Changing a minibinder against a Penicillium RNase III domain-containing protein

Target sequence: MEELQDRLGYHFNSTPLLEEALHPAGTRPLQGNKRLALVGDSVLSTSLLDEWYDTEDGDHILRKNACNKHLSCKGEACELDDFITGQPAQKGEITNGTRATTVEAILGAVWIDSGKNIHAVDRVKANLGIDR

Starting binder: PTLDEVFEALIQTELGQLARILRRIVRRIGLTADEQRELAALLQRWLDAIRRGDPEASSAANRAVVRQIREYALRRRQ

In silico complex, binder last:
């Protein structure tokens, strides 16, 4: 847990929020991290638009950085699979969709835990390499 | 409701910081009256989804807003 927070560049005030983010839907509880992922999706989309507008070089960055495959790749590089709780339908196999949703849920959790601080989310986004 | 009124209402929600970011971008673009009316309708859908507690609708509405603002910006780059 502490190791993951070090990699993210964010230390949670509410550790249960990070634990919720690491629990995929389709396990117990069935909703899992879906609510956090939806928050994270909106936060990420808005942040990427803001970055795109400032750089004027954005269509490739925005499309690439928000897709499930890209988000899953960045979650895998951070060794996120070791922290994902609950059992996927197949043991030891984390899908691109589940990994991407977990990345979004972590961003949503950071947003909520930080008191809606977009700069904290942007730091985690950068540490995960999502903006590259 | 006017574009400014819908933005102010969104700023008061749990996603208000995102609305502030979007408003800053929109002000820098400088929308026509028709574009303001178009965006206000999209923002109203987002506000309605937030108020009724429908997170899937809220996420979809936010993406539509983001997509539309990007389109406005691209129109200026021609």
């Amino acid at each position: 847990m502490e190791e993951l927070q070090d990699r993210l560049g964010y230390h949670f005030n509410s550790t249960p929020l990070l634990e919720e983010a690491l629990h995929p839907a389709g396990t117990r509880p069935l909703q899992g991290n879906k609510r956090l992922a939806l928050v994270g999706d909106s936060v990420l989309s808005t942040s990427l638009l803001d970055e795109w507008y400032d750089t004027e070089d954005g269509d490739h960055i925005l499309r690439k950085n928000a897709c499930n495959k890209h988000l899953s790749c960045k979650g895998e590089a951070c060794e996120l699979d070791d922290f994902i709780t609950g059992q996927p339908a197949q043991k030891g196999e984390i899908t691109n969709g589940t990994r991407a949703t977990t990345v979004e849920a972590i961003l949503g959790a950071v947003w909520i835990d930080s008191g809606k601080n977009i700069h904290a989310v942007d730091r985690v986004k950068a540490n995960l390499g999502i903006d590259r | 409701p006017t574009l400014d009124e819908v933005f102010e209402a969104l700023i008061q929600t749990e996603l208000g910081q995102l609305a502030r970011i979007l408003r800053r971008i929109v002000r820098r673009i400088g929308l026509t009256a028709d574009e303001q009316r178009e965006l206000a309708a999209l923002l109203q859908r987002w506000l309605d989804a937030i108020r009724r507690g429908d997170p899937e609708a809220s996420s979809a509405a936010n993406r539509a807003v983001v997509r539309q603002i990007r389109e406005y910006a691209l129109r200026r780059r021609q």

All structures and binding effects described here are inferred by computation, not observed in experiments.

1. Does changing the binder's N to L at position 62 and R to D at position 77 compromise recognition of the target? Prediction: Yes, recognition is compromised, so the starting design remains the reference. Both positions lie in helix 4. Leucine still rests against target S42 but cannot make asparagine's hydrogen bond to target T46. The short aspartate gives up arginine's packing on target W52 and only grazes G58. Either loss could matter.

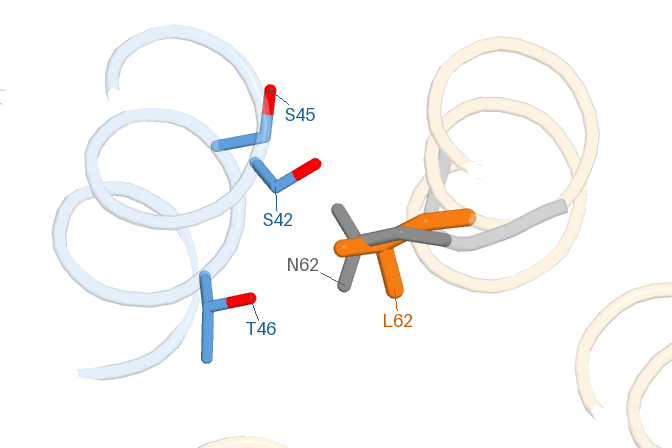
N to L at position 62 near target S42, S45 and T46, with the old side chain gray, the new one orange and target residues blue. Here and below, any dashes link polar atoms that lie close in one sampled model; only those that persist from model to model count as bonds in the text.

2. Is the variant with I to L at position 21 and N to E at position 62 a stronger binder? Prediction: No, it is much weaker, with no reliable bound arrangement. In the reference, I21 in helix 2 sits against target T46, D50 and I118. Leucine branches differently and may fit less well, while glutamate brings a charge to the neutral site beside target T46.

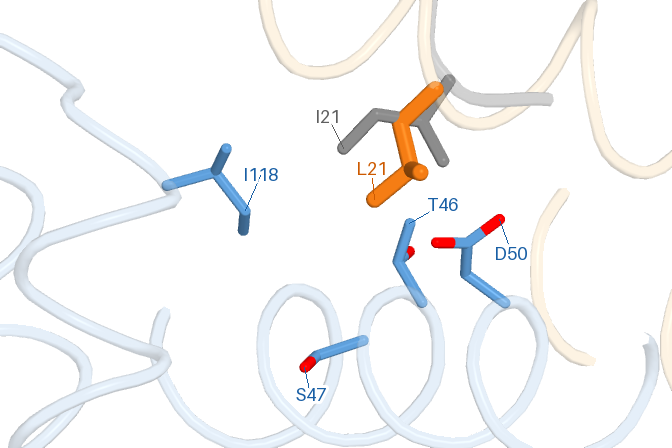
I to L at position 21, with target T46, S47, D50 and I118.

3. What is the expected binding outcome of L to T at position 18 and V to I at position 66? Prediction: Probably diminished binding. L18, in helix 2, nestles among target S42, V43, T46 and W111. The smaller, polar threonine adds a hydrogen bond to S42 but no longer reaches W111, and binder Q17 loses that ring too. I66 keeps valine's contacts with target S45 and L49, so lost hydrophobic packing around position 18 is the likelier cause.

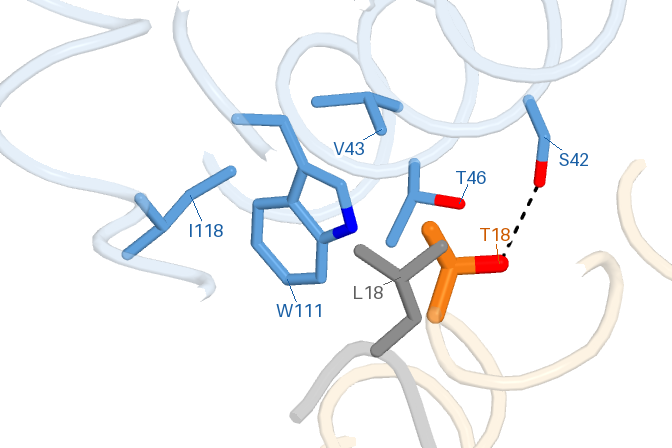
L to T at position 18, with target S42, V43, T46, W111 and I118.

4. Do R to M at position 24, I to F at position 25 and S to D at position 58 compromise recognition? Prediction: Yes, severely, and the binder cannot be placed with confidence. Methionine cannot keep R24's salt bridge to target D50. Phenylalanine may crowd I25's site against target L49, D50 and Y53, and aspartate adds charge where S58 brushes target S42.

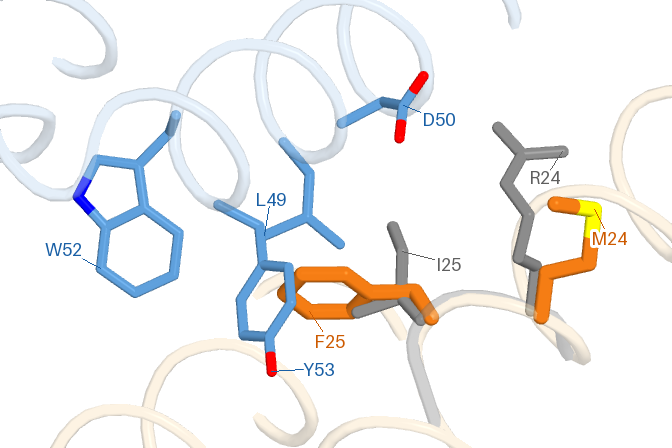
I to F at position 25 and R to M at position 24, overlaid on the earlier pose, with target L49, D50, W52 and Y53.

5. Is the variant with E to Q at position 14, L to N at position 22 and R to I at position 63 a stronger binder? Prediction: No, it is far weaker, and its placement is uncertain. Loop residue E14 bonds to target K116 through the backbone, which glutamine could also do. More plausible costs are making L22's nonpolar contact with target T46 polar, and denying target D41 its salt bridge from R63.

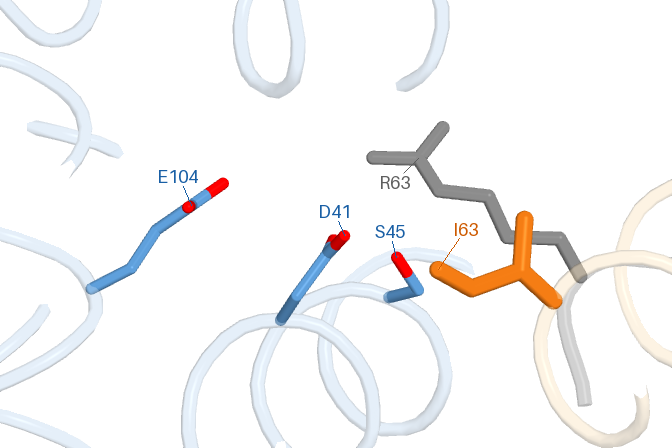
R to I at position 63, with target D41, S45 and E104.

6. What is the expected binding outcome of Q to S at position 17 and L to V at position 18? Prediction: Probably greatly diminished binding, with no dependable model of the complex. Both original residues lean on target W111. Shortening them together may leave its broad ring poorly covered.

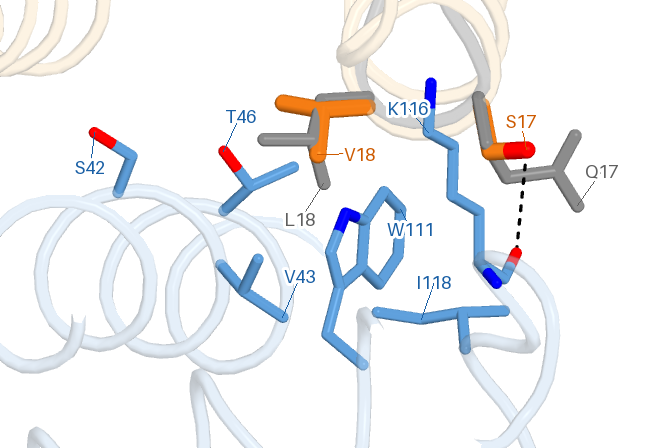
L to V at position 18 and Q to S at position 17, with target S42, V43, T46, W111, K116 and I118.

7. Do E to F at position 14, I to L at position 21 and E to Q at position 56 compromise recognition? Prediction: Yes, severely. F14 only skims target V39, W111 and K116, and the backbone hydrogen bond disappears. L21 keeps target T46 and I118 but loses D50. Neutral Q56 forfeits the salt bridge to target K34. Leucine at 21 again accompanies a large decline, though its own share is unknown.

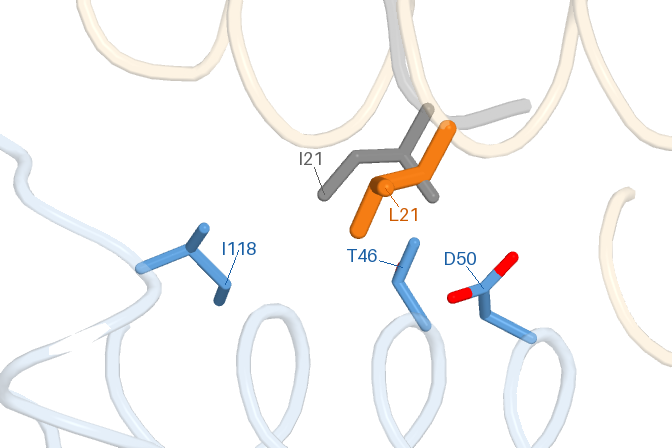
I to L at position 21, with target T46, D50 and I118.

8. Is the variant with L to F at position 15, N to W at position 62 and R to L at position 63 a stronger binder? Prediction: No, it is weaker. F15 turns a faint loop contact into packing on target W111 and K116. W62 reaches target S42, V43 and W111 and still hydrogen-bonds to T46. L63 lies against target L38, D41 and S42, while binder R67 takes over the D41 salt bridge. However, the binder shifts, and its L18 leaves target S42 and V43. The new contacts apparently do not repay that rearrangement.

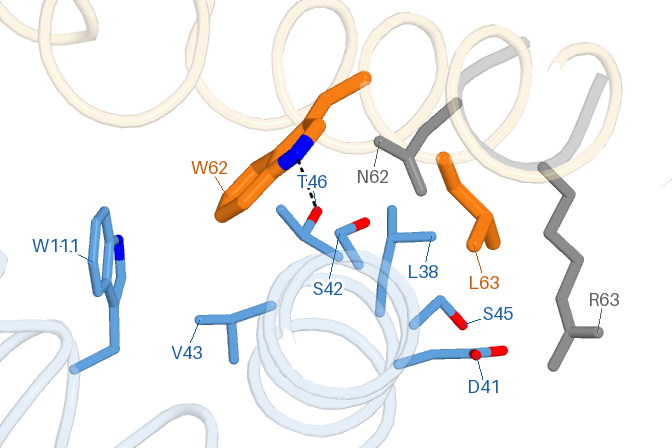
N to W at position 62 and R to L at position 63, with target L38, D41, S42, V43, S45, T46 and W111.

9. What is the expected binding outcome of L to M at position 18, S to N at position 59 and R to H at position 77? Prediction: Probably much poorer binding, with no convincing docked position. Flexible methionine may fill leucine's site less snugly. Asparagine may not fit where little S59 touches target L38 and hydrogen-bonds to D41, and histidine has less reach toward target W52.

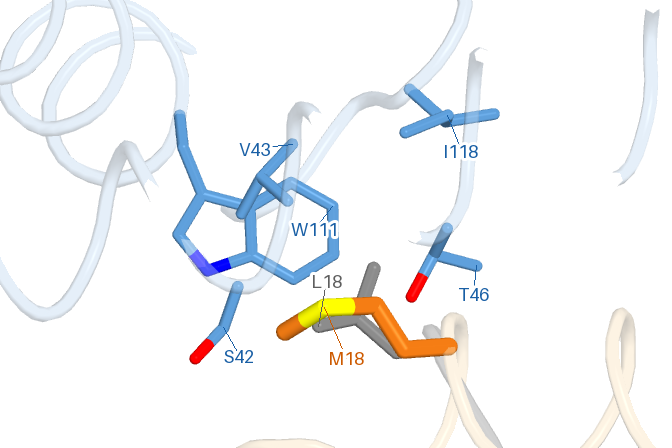
L to M at position 18, with target S42, V43, T46, W111 and I118.

10. Do L to G at position 15 and L to I at position 74 compromise recognition? Prediction: Yes, severely. Glycine loses leucine's light touch on target W111 and may loosen the loop. I74 only grazes target W52, where L74 packs, and binder P55 leaves target L38. These modest contact losses do not fully explain so large a decline.

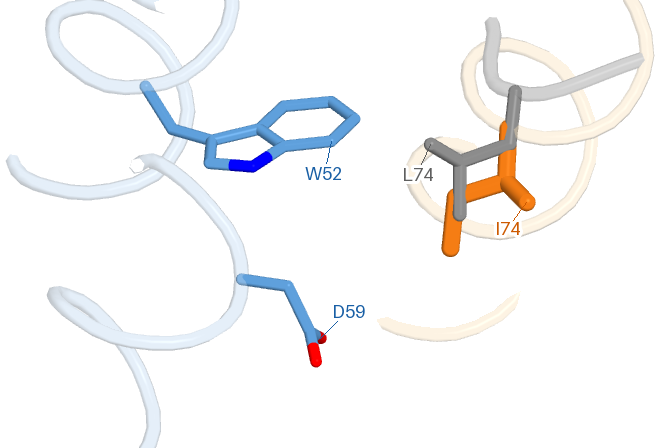
L to I at position 74, with target W52 and D59.

11. Is the variant with S to Q at position 58, N to F at position 62 and R to L at position 70 a stronger binder? Prediction: No, it is much weaker, and its binding mode is unresolved. Glutamine adds bulk near target S42, and phenylalanine cannot hydrogen-bond to target T46. R70 lies against target W52 and L62 and pairs with D59; leucine is shorter and uncharged. The effects cannot be separated.

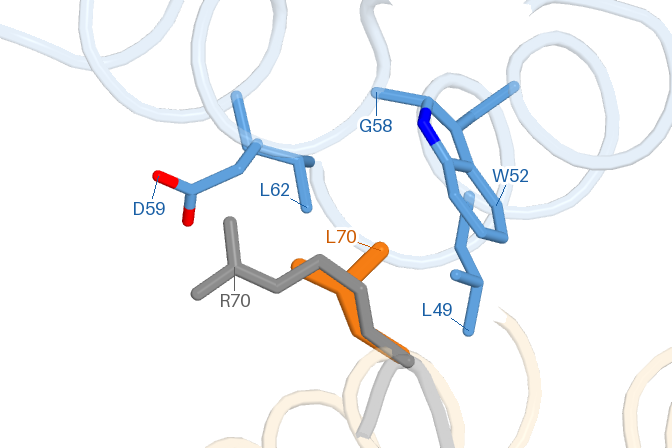
R to L at position 70, with target L49, W52, G58, D59 and L62.

12. What is the expected binding outcome of R to W at position 28, I to L at position 29 and R to I at position 70? Prediction: Probably sharply diminished binding, without a trustworthy bound structure. R28 and I29 both meet target Y53, so that contact may be disturbed, and tryptophan cannot form R28's salt bridge to target D54. Position 70 again receives a branched side chain that may lack reach.

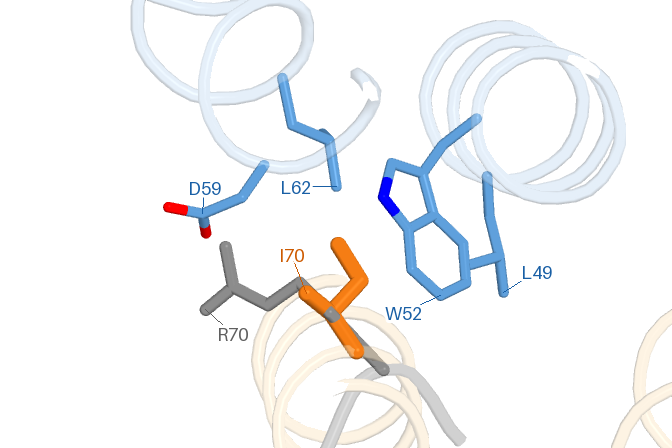
R to I at position 70, with target L49, W52, D59 and L62.

13. Do L to M at position 18 and R to E at position 63 compromise recognition? Prediction: Yes, severely, and no clear arrangement emerges. Glutamate faces target D41 with a like charge, probably turning attraction into repulsion. Methionine at 18 also features in candidate 9's decline, so charge reversal may not be the whole cause.

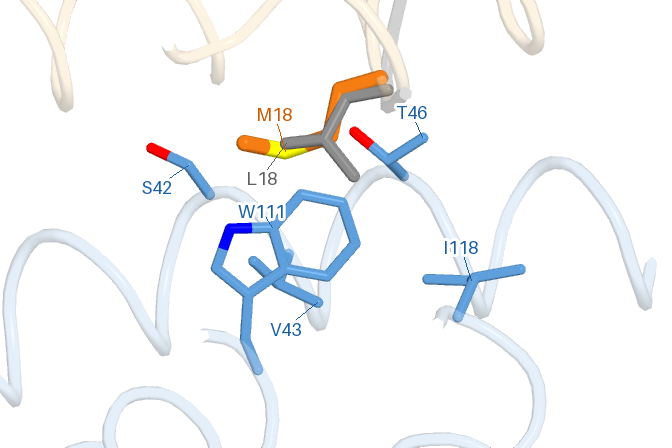
L to M at position 18, with target S42, V43, T46, W111 and I118.

14. Is the variant with S to T at position 59, R to Y at position 63 and L to Y at position 74 a stronger binder? Prediction: No, it is far weaker, and where it sits is unclear. Both partners of target D41 change: threonine adds a methyl group beside the hydrogen-bonding hydroxyl, and tyrosine removes the positive charge. Y74 may also fit poorly against target W52.

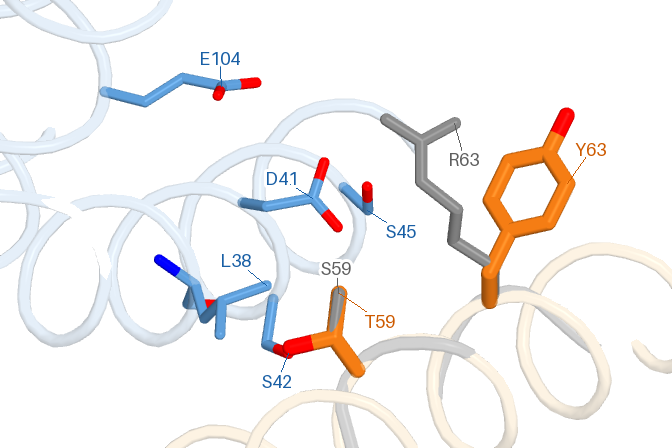
S to T at position 59 and R to Y at position 63, overlaid on the earlier pose, with target L38, D41, S42, S45 and E104.

15. What is the expected binding outcome of L to F at position 15 and R to K at position 28? Prediction: Probably improved binding, and this candidate becomes the reference. Lysine, also long and positive, preserves the packing on target Y53 and the salt bridge to D54. F15 lightly touches target V39 and S42 instead of W111, and binder E56 gains contact with target L38. These small differences do not clearly explain the gain.

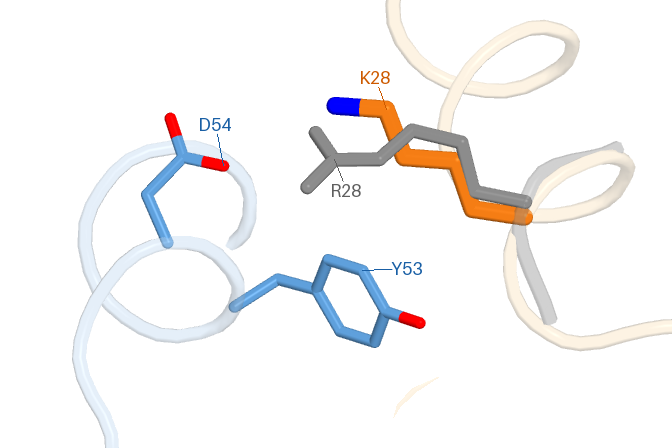
R to K at position 28, with target Y53 and D54.

16. Do L to G at position 18, N to Y at position 62 and A to T at position 73 compromise recognition? Prediction: Yes, severely, leaving no credible placement. Glycine removes the side chain that covers target V43 and W111 and may destabilize helix 2. Tyrosine may miss N62's hydrogen-bond geometry with target T46, and threonine enlarges A73 beside target W52 and Y53.

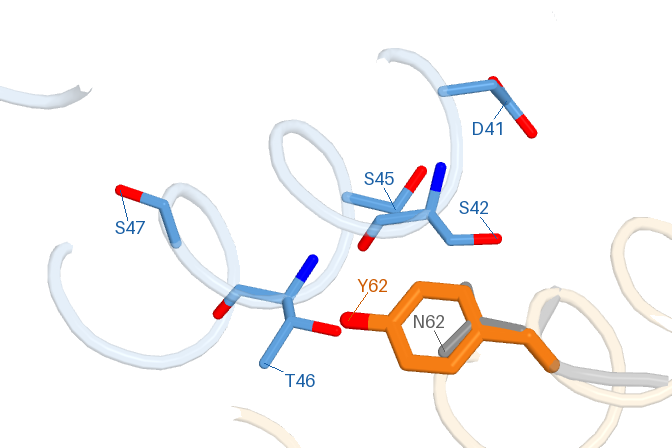
N to Y at position 62, overlaid on the earlier pose, with target D41, S42, S45, T46 and S47.

17. Is the variant with L to F at position 18 and E to I at position 56 a stronger binder? Prediction: No, it is much weaker, and the modelled complex is unreliable. A rigid ring may not suit leucine's site beside target W111. Isoleucine could preserve E56's contact with target L38 but offers no charge to nearby K34.

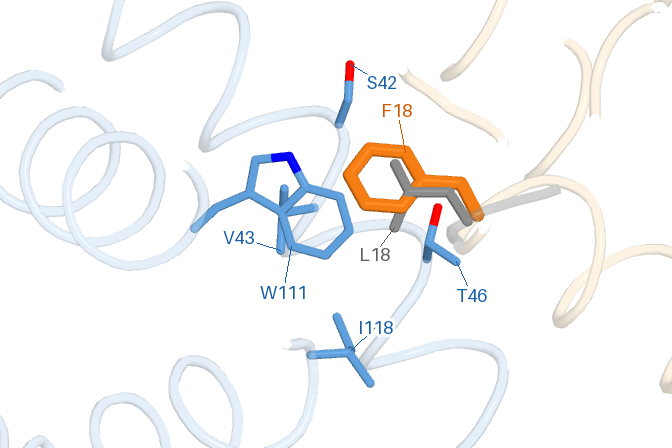
L to F at position 18, with target S42, V43, T46, W111 and I118.

18. What is the expected binding outcome of P to Q at position 1, R to M at position 70 and L to R at position 74? Prediction: Probably improved binding, making this the new reference. Position 1 has no lasting target contact either way. In the previous reference, R70 and L74 pack on target W52. Now M70 settles among target L49, Y53, G58, D59 and L62, while R74 just brushes D59. Methionine's flexible, unbranched chain plausibly fits where leucine and isoleucine may not, though its contribution is not isolated.

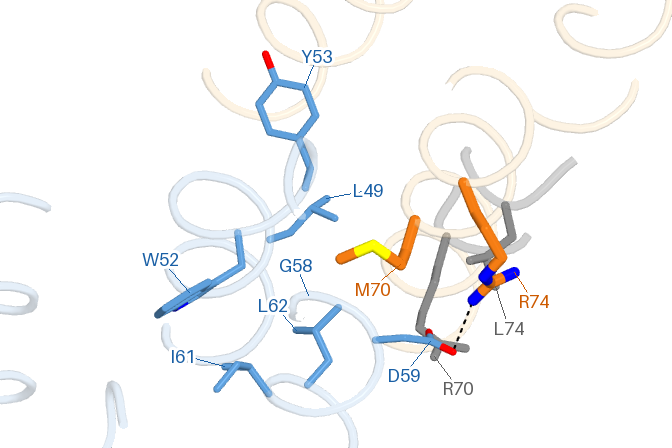
R to M at position 70 and L to R at position 74, with target L49, W52, Y53, G58, D59, I61 and L62.

19. Do Q to N at position 17 and R to H at position 63 compromise recognition? Prediction: No, recognition is essentially unaffected, and the reference stays. N17 still rests on target W111 and adds a hydrogen bond to the backbone of K116. H63 trades the salt bridge for hydrogen bonds to target D41 and S45, suggesting that a neutral polar partner can serve here.

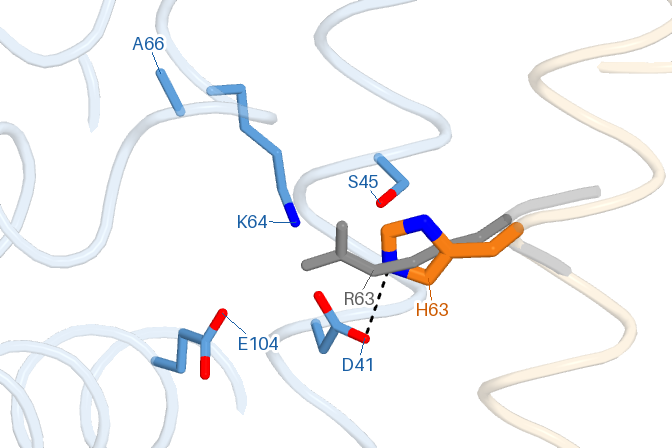
R to H at position 63, with target D41, S45, K64, A66 and E104.

Candidate 18 is the best design overall, with a confidently modelled interface and far better predicted binding than the start. It carries Q1, F15, K28, M70 and R74.

Final binder: QTLDEVFEALIQTEFGQLARILRRIVRKIGLTADEQRELAALLQRWLDAIRRGDPEASSAANRAVVRQIMEYARRRRQ

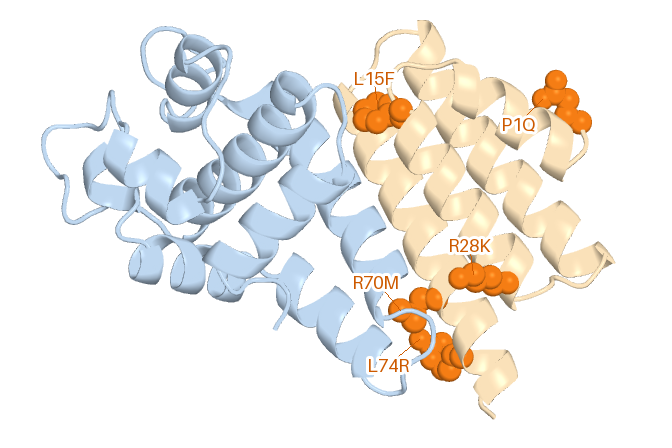
The final complex, with the target pale blue, the binder pale orange and side chains that differ from the start as orange spheres.

For this target, the predictions favor hydrophobic packing from helices 2 and 4, supported by polar contacts. In helix 2, keep L18 against target V43 and W111, I21 and L22 against T46, I25 and I29 against Y53, and positive R24 paired with D50. In helix 4, they favor V66 and I69 on target L49, and flexible M70 between L49 and L62. They also favor acidic E56 near target K34, small S59 and polar R63 or H63 at D41, and N62 hydrogen-bonded to T46.

The predictions discourage replacing binder L18 or N62, leucine at 21, leucine or isoleucine at 70, and negative charge facing target D41. Every candidate combines changes, so these preferences for single positions remain inferences.